# Antibody binding to a bacterial XRE family transcriptional regulator

Target sequence: MWGLGKKRTKLGKFLDKHGRTQQELAKAAGVNKETVSKACSDPDYSPTVKTLSKLMKALRKLDSNVKAEDFFDI

Starting antibody Fv, numbered sequentially along each chain: VH: QLQLQESGPGLVKPSETLTLTCTVSGGSVSKSTTLSVWIRQPPGKGLEWIGHITSDRDTNYNPSLKSRVTVSVDTSKNQFSLKLNSVAATDTALYYCARLERIPGEGVRYIWGQGTLVTVSS VL: QSALTQPASVSGSPGQSITISCTGTSSNIGFFNLVSWYQQHPGKAPELMIYKVSKRPSGVSDRFSGSKSGNTASLTISGLQAEDEADYYCSSLDLELRLVFGGGTKLTVL

This is the structural model for those sequences.
């Protein structure tokens, strides 16, 4: 199943677990698709605090217990 | 290296507008990973967040002050500013600017200016 | 009311250790690892003692340490000295990017 060469960050794996697409997260968070794609595939990606806040508000609708440190090193 | 300095009047009359400017040296107000922040401390009281502006000009304000406050950035002068309209005696305070900065080897933390006392009096 | 809850005062004798608590919510202390502690002597500006929960800036004594568990952060001062007598404030960034403060704790050295 996984073997297409695409690397998944903790965020990417979280979306896969919840059956959600990157485009759905981008729309829910108000963040462009390229930023979400990078957050899901680039382990070196570090969001701005503003982008982090937007992403986490959307992610907390899926799991109200998630924290910034579950996905990002800031 | 990075330094912040508040400037503006020390005395403002009631009902007038308080304007303060924070000059940033050794860094840029345009950095995308930072917040530019205003904080105050009334005499004998605690620290109060006034509001902030991001590098892309999004603002957020303390709800108790939101109707009277504006924070702005001037990239050509490497400054950010506070305007507080219709001041009253209860606006007398030490005013601080600060920035949330990503510091190499340390991660993010706030860097503060020295503070400036503003007195509202007739 | 302060967004973060601190005790109004704590006291200790020279050489003892004391701990000051700072309690918030899952949207601030429990959300970011961006807790700071400030020391303020009378008539002076606040001085940063701890940032990112547990890190000390250059020049701050290793007698000052910080930690957090859940929604509560703690500042511990070991080897208490007379000059540690001051007001101490905690702060955190919340999910709405607001900088929230505790109400302050007066430390008295007996």

All structures and binding effects here are computed predictions, not experimental measurements.

## Around target V49 and the neighboring helices

What would you expect S to Q at heavy-chain position 32, with T to Q at heavy-chain position 54, to do to binding?

Result: Probably weaken it. Heavy-chain S32 only grazes target T48, and heavy-chain T54 has no stable contact. The candidate cannot be placed reliably, so contacts do not explain the loss.

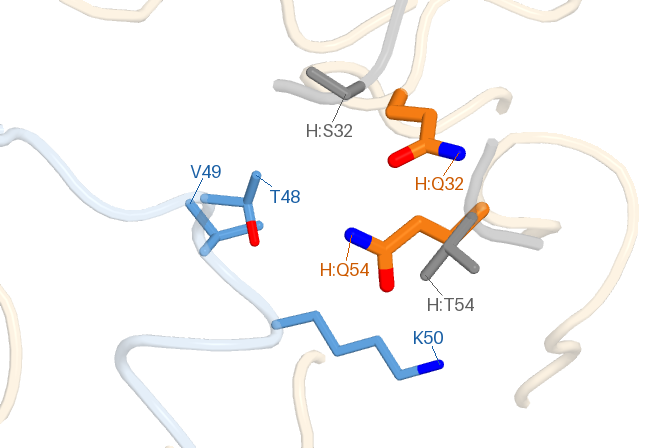
Heavy-chain S to Q at 32 and T to Q at 54 near target T48, V49 and K50, with old side chains gray, new ones orange and target residues blue. Throughout, dashed lines are the polar contacts of just the one model drawn; some don't hold up in repeat predictions, and the text doesn't count them.

True or false: L to Y at light-chain position 97 would cost some binding.

Result: True, predicted binding is lost. The leucine nestles against target V49, K50 and S53. With tyrosine the pose is uncertain, perhaps because a rigid ring fits poorly there.

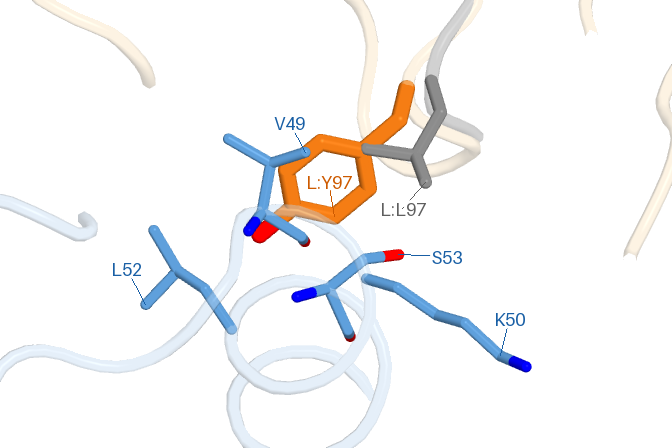
Light-chain L to Y at 97, overlaid on the earlier pose beside target V49, K50 and S53.

Is R to D at heavy-chain position 102, with F to Y at light-chain position 32, predicted to improve on the running best?

Result: No, a step backward, with no dependable pose. The arginine hydrogen-bonds to target S46, while the phenylalanine rests against target L52, A68 and I74. Either the reversed charge or a hydroxyl among nonpolar neighbors could be responsible.

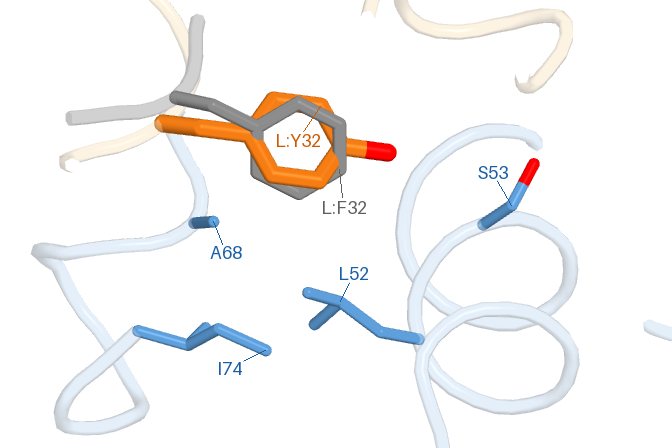
Light-chain F to Y at 32 with target L52, S53, A68 and I74.

Judge F to Y at light-chain position 31, with L to D at light-chain position 34: does binding drop?

Result: Yes, predicted binding drops. The phenylalanine lies against target M56 and R60, and the leucine brushes target I74. Added polarity may suit these spots poorly, though the new contacts are unresolved.

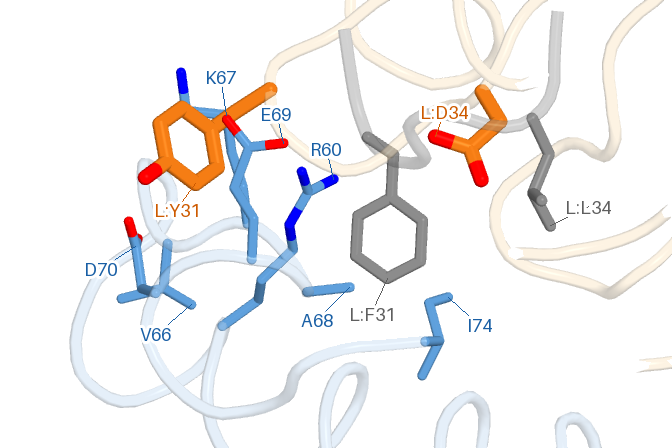
Light-chain F to Y at 31 and L to D at 34, overlaid on the earlier pose near target R60, A68, E69 and I74.

Does L to N at heavy-chain position 100, with F to Y at light-chain position 32, disrupt association with the target?

Result: Yes, modelled association is disrupted, and the pose is unclear. The leucine touches target V49, and the phenylalanine target L52, A68 and I74. Both swaps bring polar groups to hydrophobic contacts, a plausible cost.

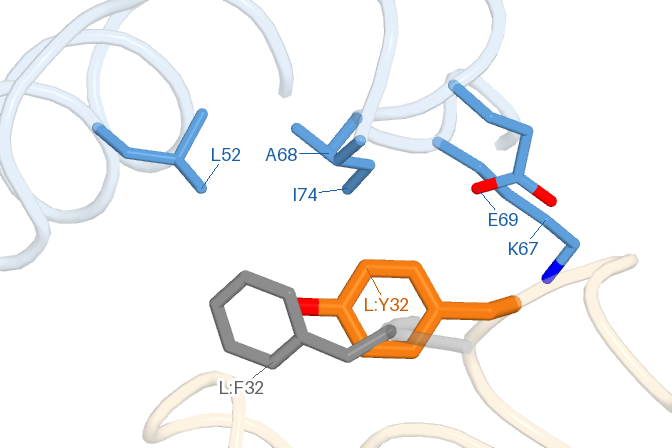
Light-chain F to Y at 32 with target L52, A68, E69 and I74.

With L to W at heavy-chain position 35, does the antibody hold on as well as before?

Result: No, it is predicted to hold on less well. Leucine sits against target V49. The much larger tryptophan may crowd that spot, but no reliable structure confirms this.

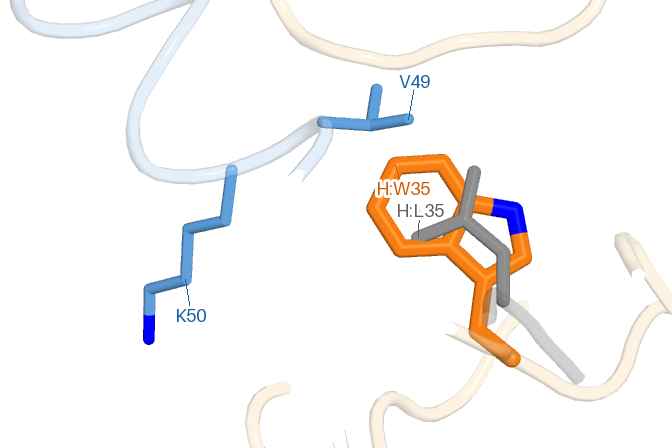
Heavy-chain L to W at 35 with target V49 and K50.

What would you expect from L to W at heavy-chain position 35 combined with T to I at heavy-chain position 54?

Result: Probably weaker binding. Replacing a threonine that makes no lasting contact does not rescue the tryptophan swap near target V49, and placement remains uncertain.

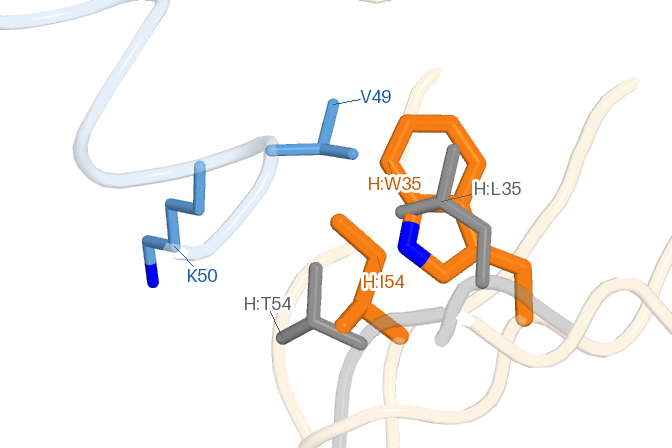
Heavy-chain L to W at 35 and T to I at 54 with target V49 and K50.

True or false: D to E at heavy-chain position 56, with L to F at light-chain position 97, would cost binding.

Result: True, computed binding falls, with no trustworthy pose. The aspartate forms a salt bridge with target K50, and the leucine touches target V49, K50 and S53. A ring may again fit poorly, though the longer acid could also matter.

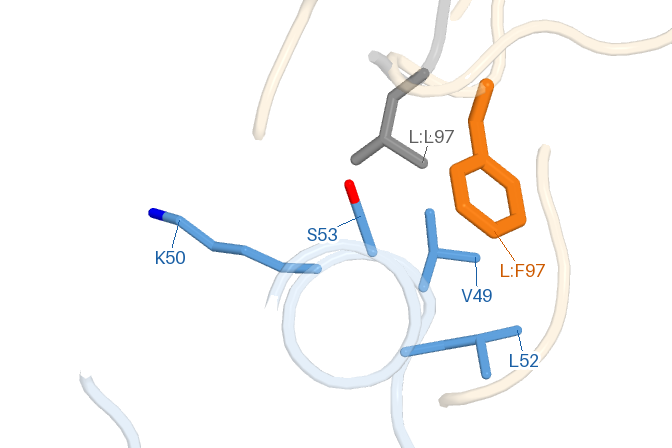
Light-chain L to F at 97 with target V49, K50, L52 and S53.

## Target T48 to K50, where loop meets helix

Is T to D at heavy-chain position 33 predicted to improve on the running best?

Result: Yes, a large improvement, and this candidate becomes the running best. Threonine only skims target T48, whereas aspartate presses against it and hydrogen-bonds to the target V49 backbone. The carboxylate probably suits an exposed backbone NH at the start of the helix. Elsewhere, light-chain K68 gains a salt bridge with target E69, and light-chain F32 trades target I74 for S53.

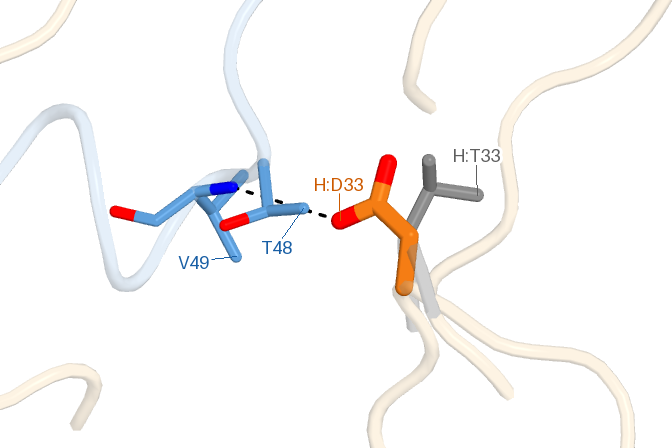
Heavy-chain T to D at 33 with target T48 and V49.

Judge D to E at heavy-chain position 58, with L to M at heavy-chain position 100: does binding drop?

Result: Yes, it is predicted to drop. The salt bridge to target K50 and the contact with target V49 both survive, and packing appears elsewhere at target A68 and I74. The contacts do not explain the decline.

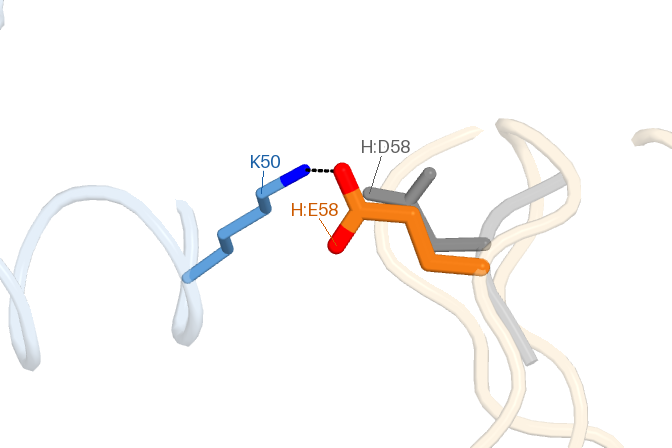
Heavy-chain D to E at 58 with target K50.

Does D to H at heavy-chain position 33, with N to Y at light-chain position 33, disrupt association?

Result: Yes, predicted association is severely disrupted. The swaps remove the aspartate engaging target T48 and V49 and the asparagine lying against target E69. The candidate has no clear placement, and either swap could contribute.

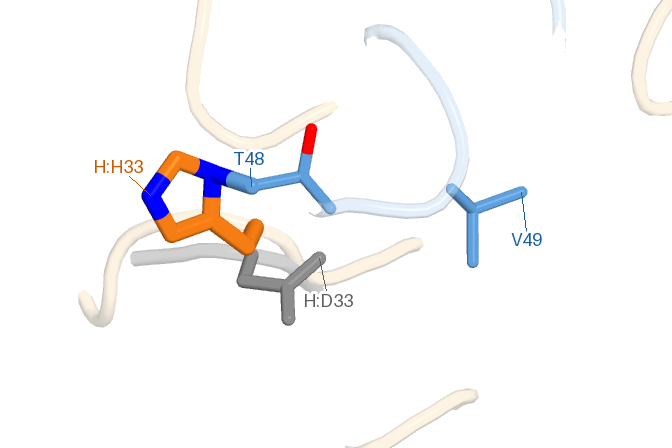
Heavy-chain D to H at 33 with target T48 and V49.

With D to Y at heavy-chain position 33 alone, does the antibody hold on as well as before?

Result: No, its predicted hold is far weaker and its pose doubtful. This isolates the position, suggesting that a bulky ring cannot replace a compact, charged hydrogen-bond acceptor at the target V49 backbone.

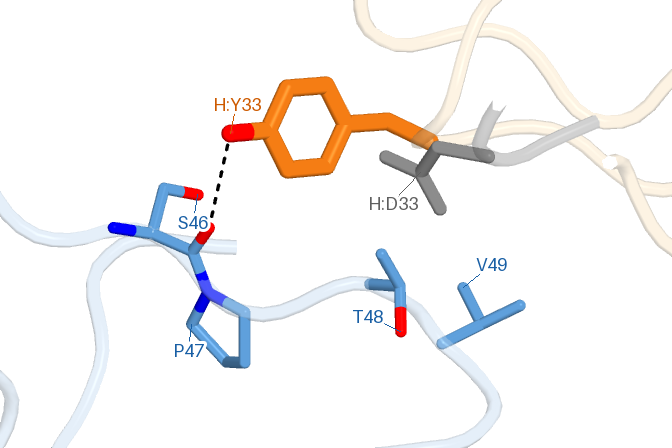
Heavy-chain D to Y at 33 with target S46, P47, T48 and V49.

## The light-chain face and adjoining heavy-chain contacts

What would you expect S to W at light-chain position 27, with G to Y at light-chain position 30, to do to binding?

Result: Probably weaken it greatly. The serine grazes target R60, and the glycine backbone hydrogen-bonds to it. Tryptophan now lies against target K57 and R60, while tyrosine reaches target N65 and K67. However, light-chain positions 26 and 30 lose their backbone bonds to target R60, and the salt bridge to target E69 disappears. These losses may outweigh the new contacts.

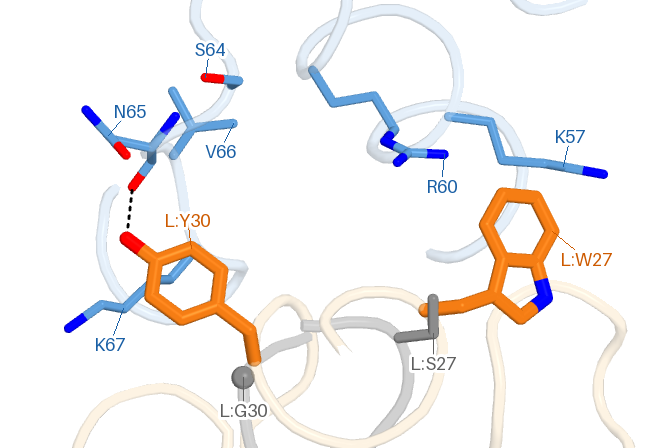
Light-chain S to W at 27 and G to Y at 30 with target K57, R60, N65 and K67.

True or false: L to V at heavy-chain position 35, with G to K at light-chain position 30, would cost binding.

Result: True, modelled binding is lost. The shorter valine gives up a faint contact with target V49. Lysine hydrogen-bonds to target S64 and N65 in place of glycine's bond to target R60, and light-chain K52 loses its salt bridge with target D73. The exchange appears unfavorable.

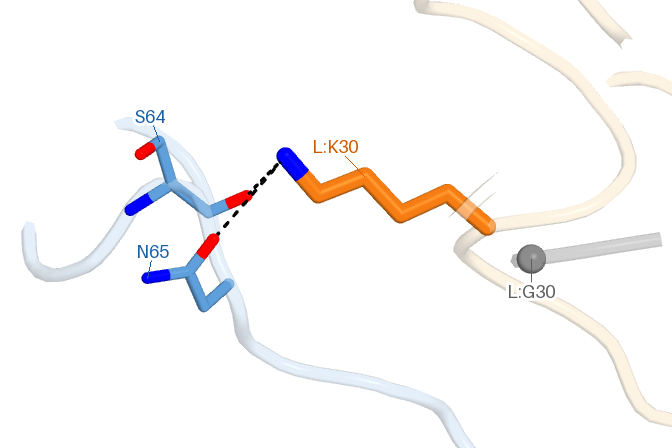
Light-chain G to K at 30 with target S64 and N65.

Is D to E at heavy-chain position 58, with E to Q at light-chain position 96, predicted to be an improvement?

Result: No, a large step backward. Heavy-chain E58 keeps the salt bridge to target K50, but neutral light-chain Q96 loses the one to target K57. That lost charge pair is a likely cause, although it is not tested alone.

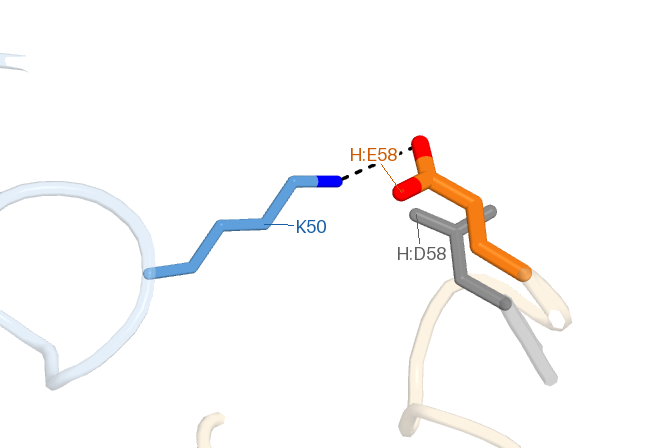
Heavy-chain D to E at 58 with target K50.

Judge F to A at light-chain position 32, with E to D at light-chain position 96: does binding drop?

Result: No, predicted binding climbs, and both swaps join the running best. Alanine gives up the ring's contacts with target L52 and S53 and only brushes target A68 and E69. Aspartate preserves the salt bridge to target K57. Light-chain F31 shifts from target S53 and R60 to L52, and light-chain L97 gains target S53. This repacking may help, but neither swap can be credited alone.

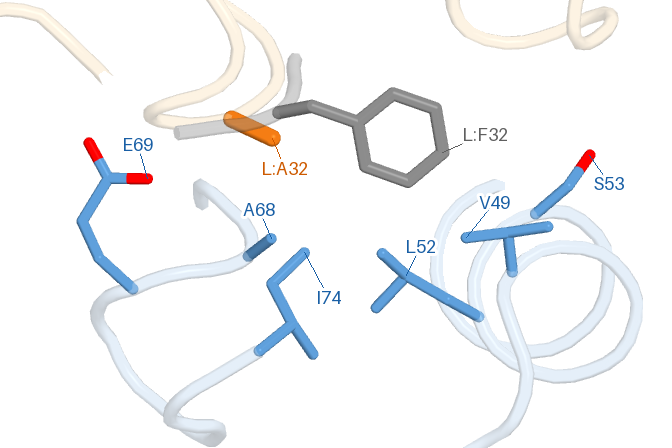
Light-chain F to A at 32 with target L52, S53, A68 and E69.

Does V to R at heavy-chain position 108, with L to I at light-chain position 95, disrupt association?

Result: No, predicted association is promoted, and both swaps are carried forward. Arginine keeps valine's contact with target V49 and adds a hydrogen bond to the target P47 backbone. Isoleucine retains the contacts with target S53 and K57 and adds target M56. Heavy-chain L35 also replaces heavy-chain L100 against target V49. Either swap, or both, may supply the gain.

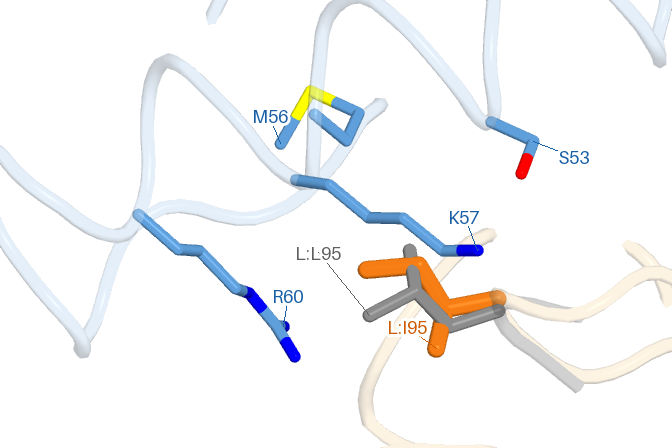
Light-chain L to I at 95 with target S53, M56, K57 and R60.

With D to E at heavy-chain position 58 and F to I at light-chain position 31, does the antibody hold on as well as before?

Result: No, it is expected to hold on less well. Glutamate still pairs with target K50, and isoleucine keeps target M56 and A68 while trading target L52 for R60. Salt bridges to target E69 and D73 and a bond to the target S46 backbone vanish elsewhere, which may explain the decline.

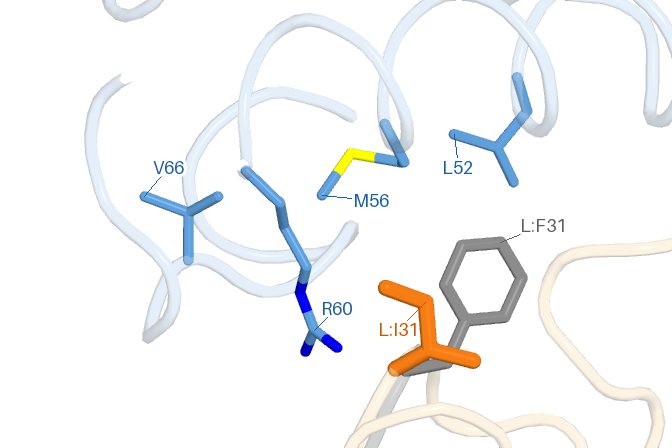
Light-chain F to I at 31 with target L52, M56, R60 and V66.

## The whole interface

The overall best carries heavy-chain D33 and R108 with light-chain A32, I95 and D96. It is predicted to bind far better than the start, with a confidently modelled interface.

Final sequence: VH: QLQLQESGPGLVKPSETLTLTCTVSGGSVSKSDTLSVWIRQPPGKGLEWIGHITSDRDTNYNPSLKSRVTVSVDTSKNQFSLKLNSVAATDTALYYCARLERIPGEGRRYIWGQGTLVTVSS VL: QSALTQPASVSGSPGQSITISCTGTSSNIGFANLVSWYQQHPGKAPELMIYKVSKRPSGVSDRFSGSKSGNTASLTISGLQAEDEADYYCSSLDIDLRLVFGGGTKLTVL

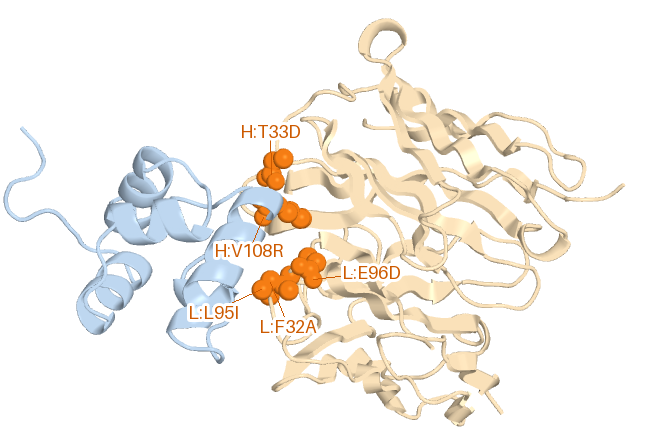
The final complex, with the target pale blue, the antibody pale orange and side chains that differ from the start as orange spheres.

Around target S46 to K50, the predictions most clearly favor aspartate at heavy-chain position 33, bonding to the target V49 backbone. They also favor keeping heavy-chain D56 and D58 beside target K50, heavy-chain R102 and R108 as hydrogen-bond donors to target S46 and P47, and aliphatic heavy-chain L35 and light-chain L97 against target V49.

Further along, the favored design sets hydrophobic light-chain F31 and I95 against target M56, with a small side chain at light-chain position 32. Charges are matched: an acid at light-chain position 96 meets target K57, and light-chain K52 and K68 meet target D73 and E69.

The predictions argue against aromatic rings at heavy-chain positions 33 and 35 and light-chain position 97. On evidence from paired swaps only, they also discourage lengthening heavy-chain D58, neutralizing light-chain position 96, and replacing light-chain G30 with a large residue at the expense of its backbone bond to target R60.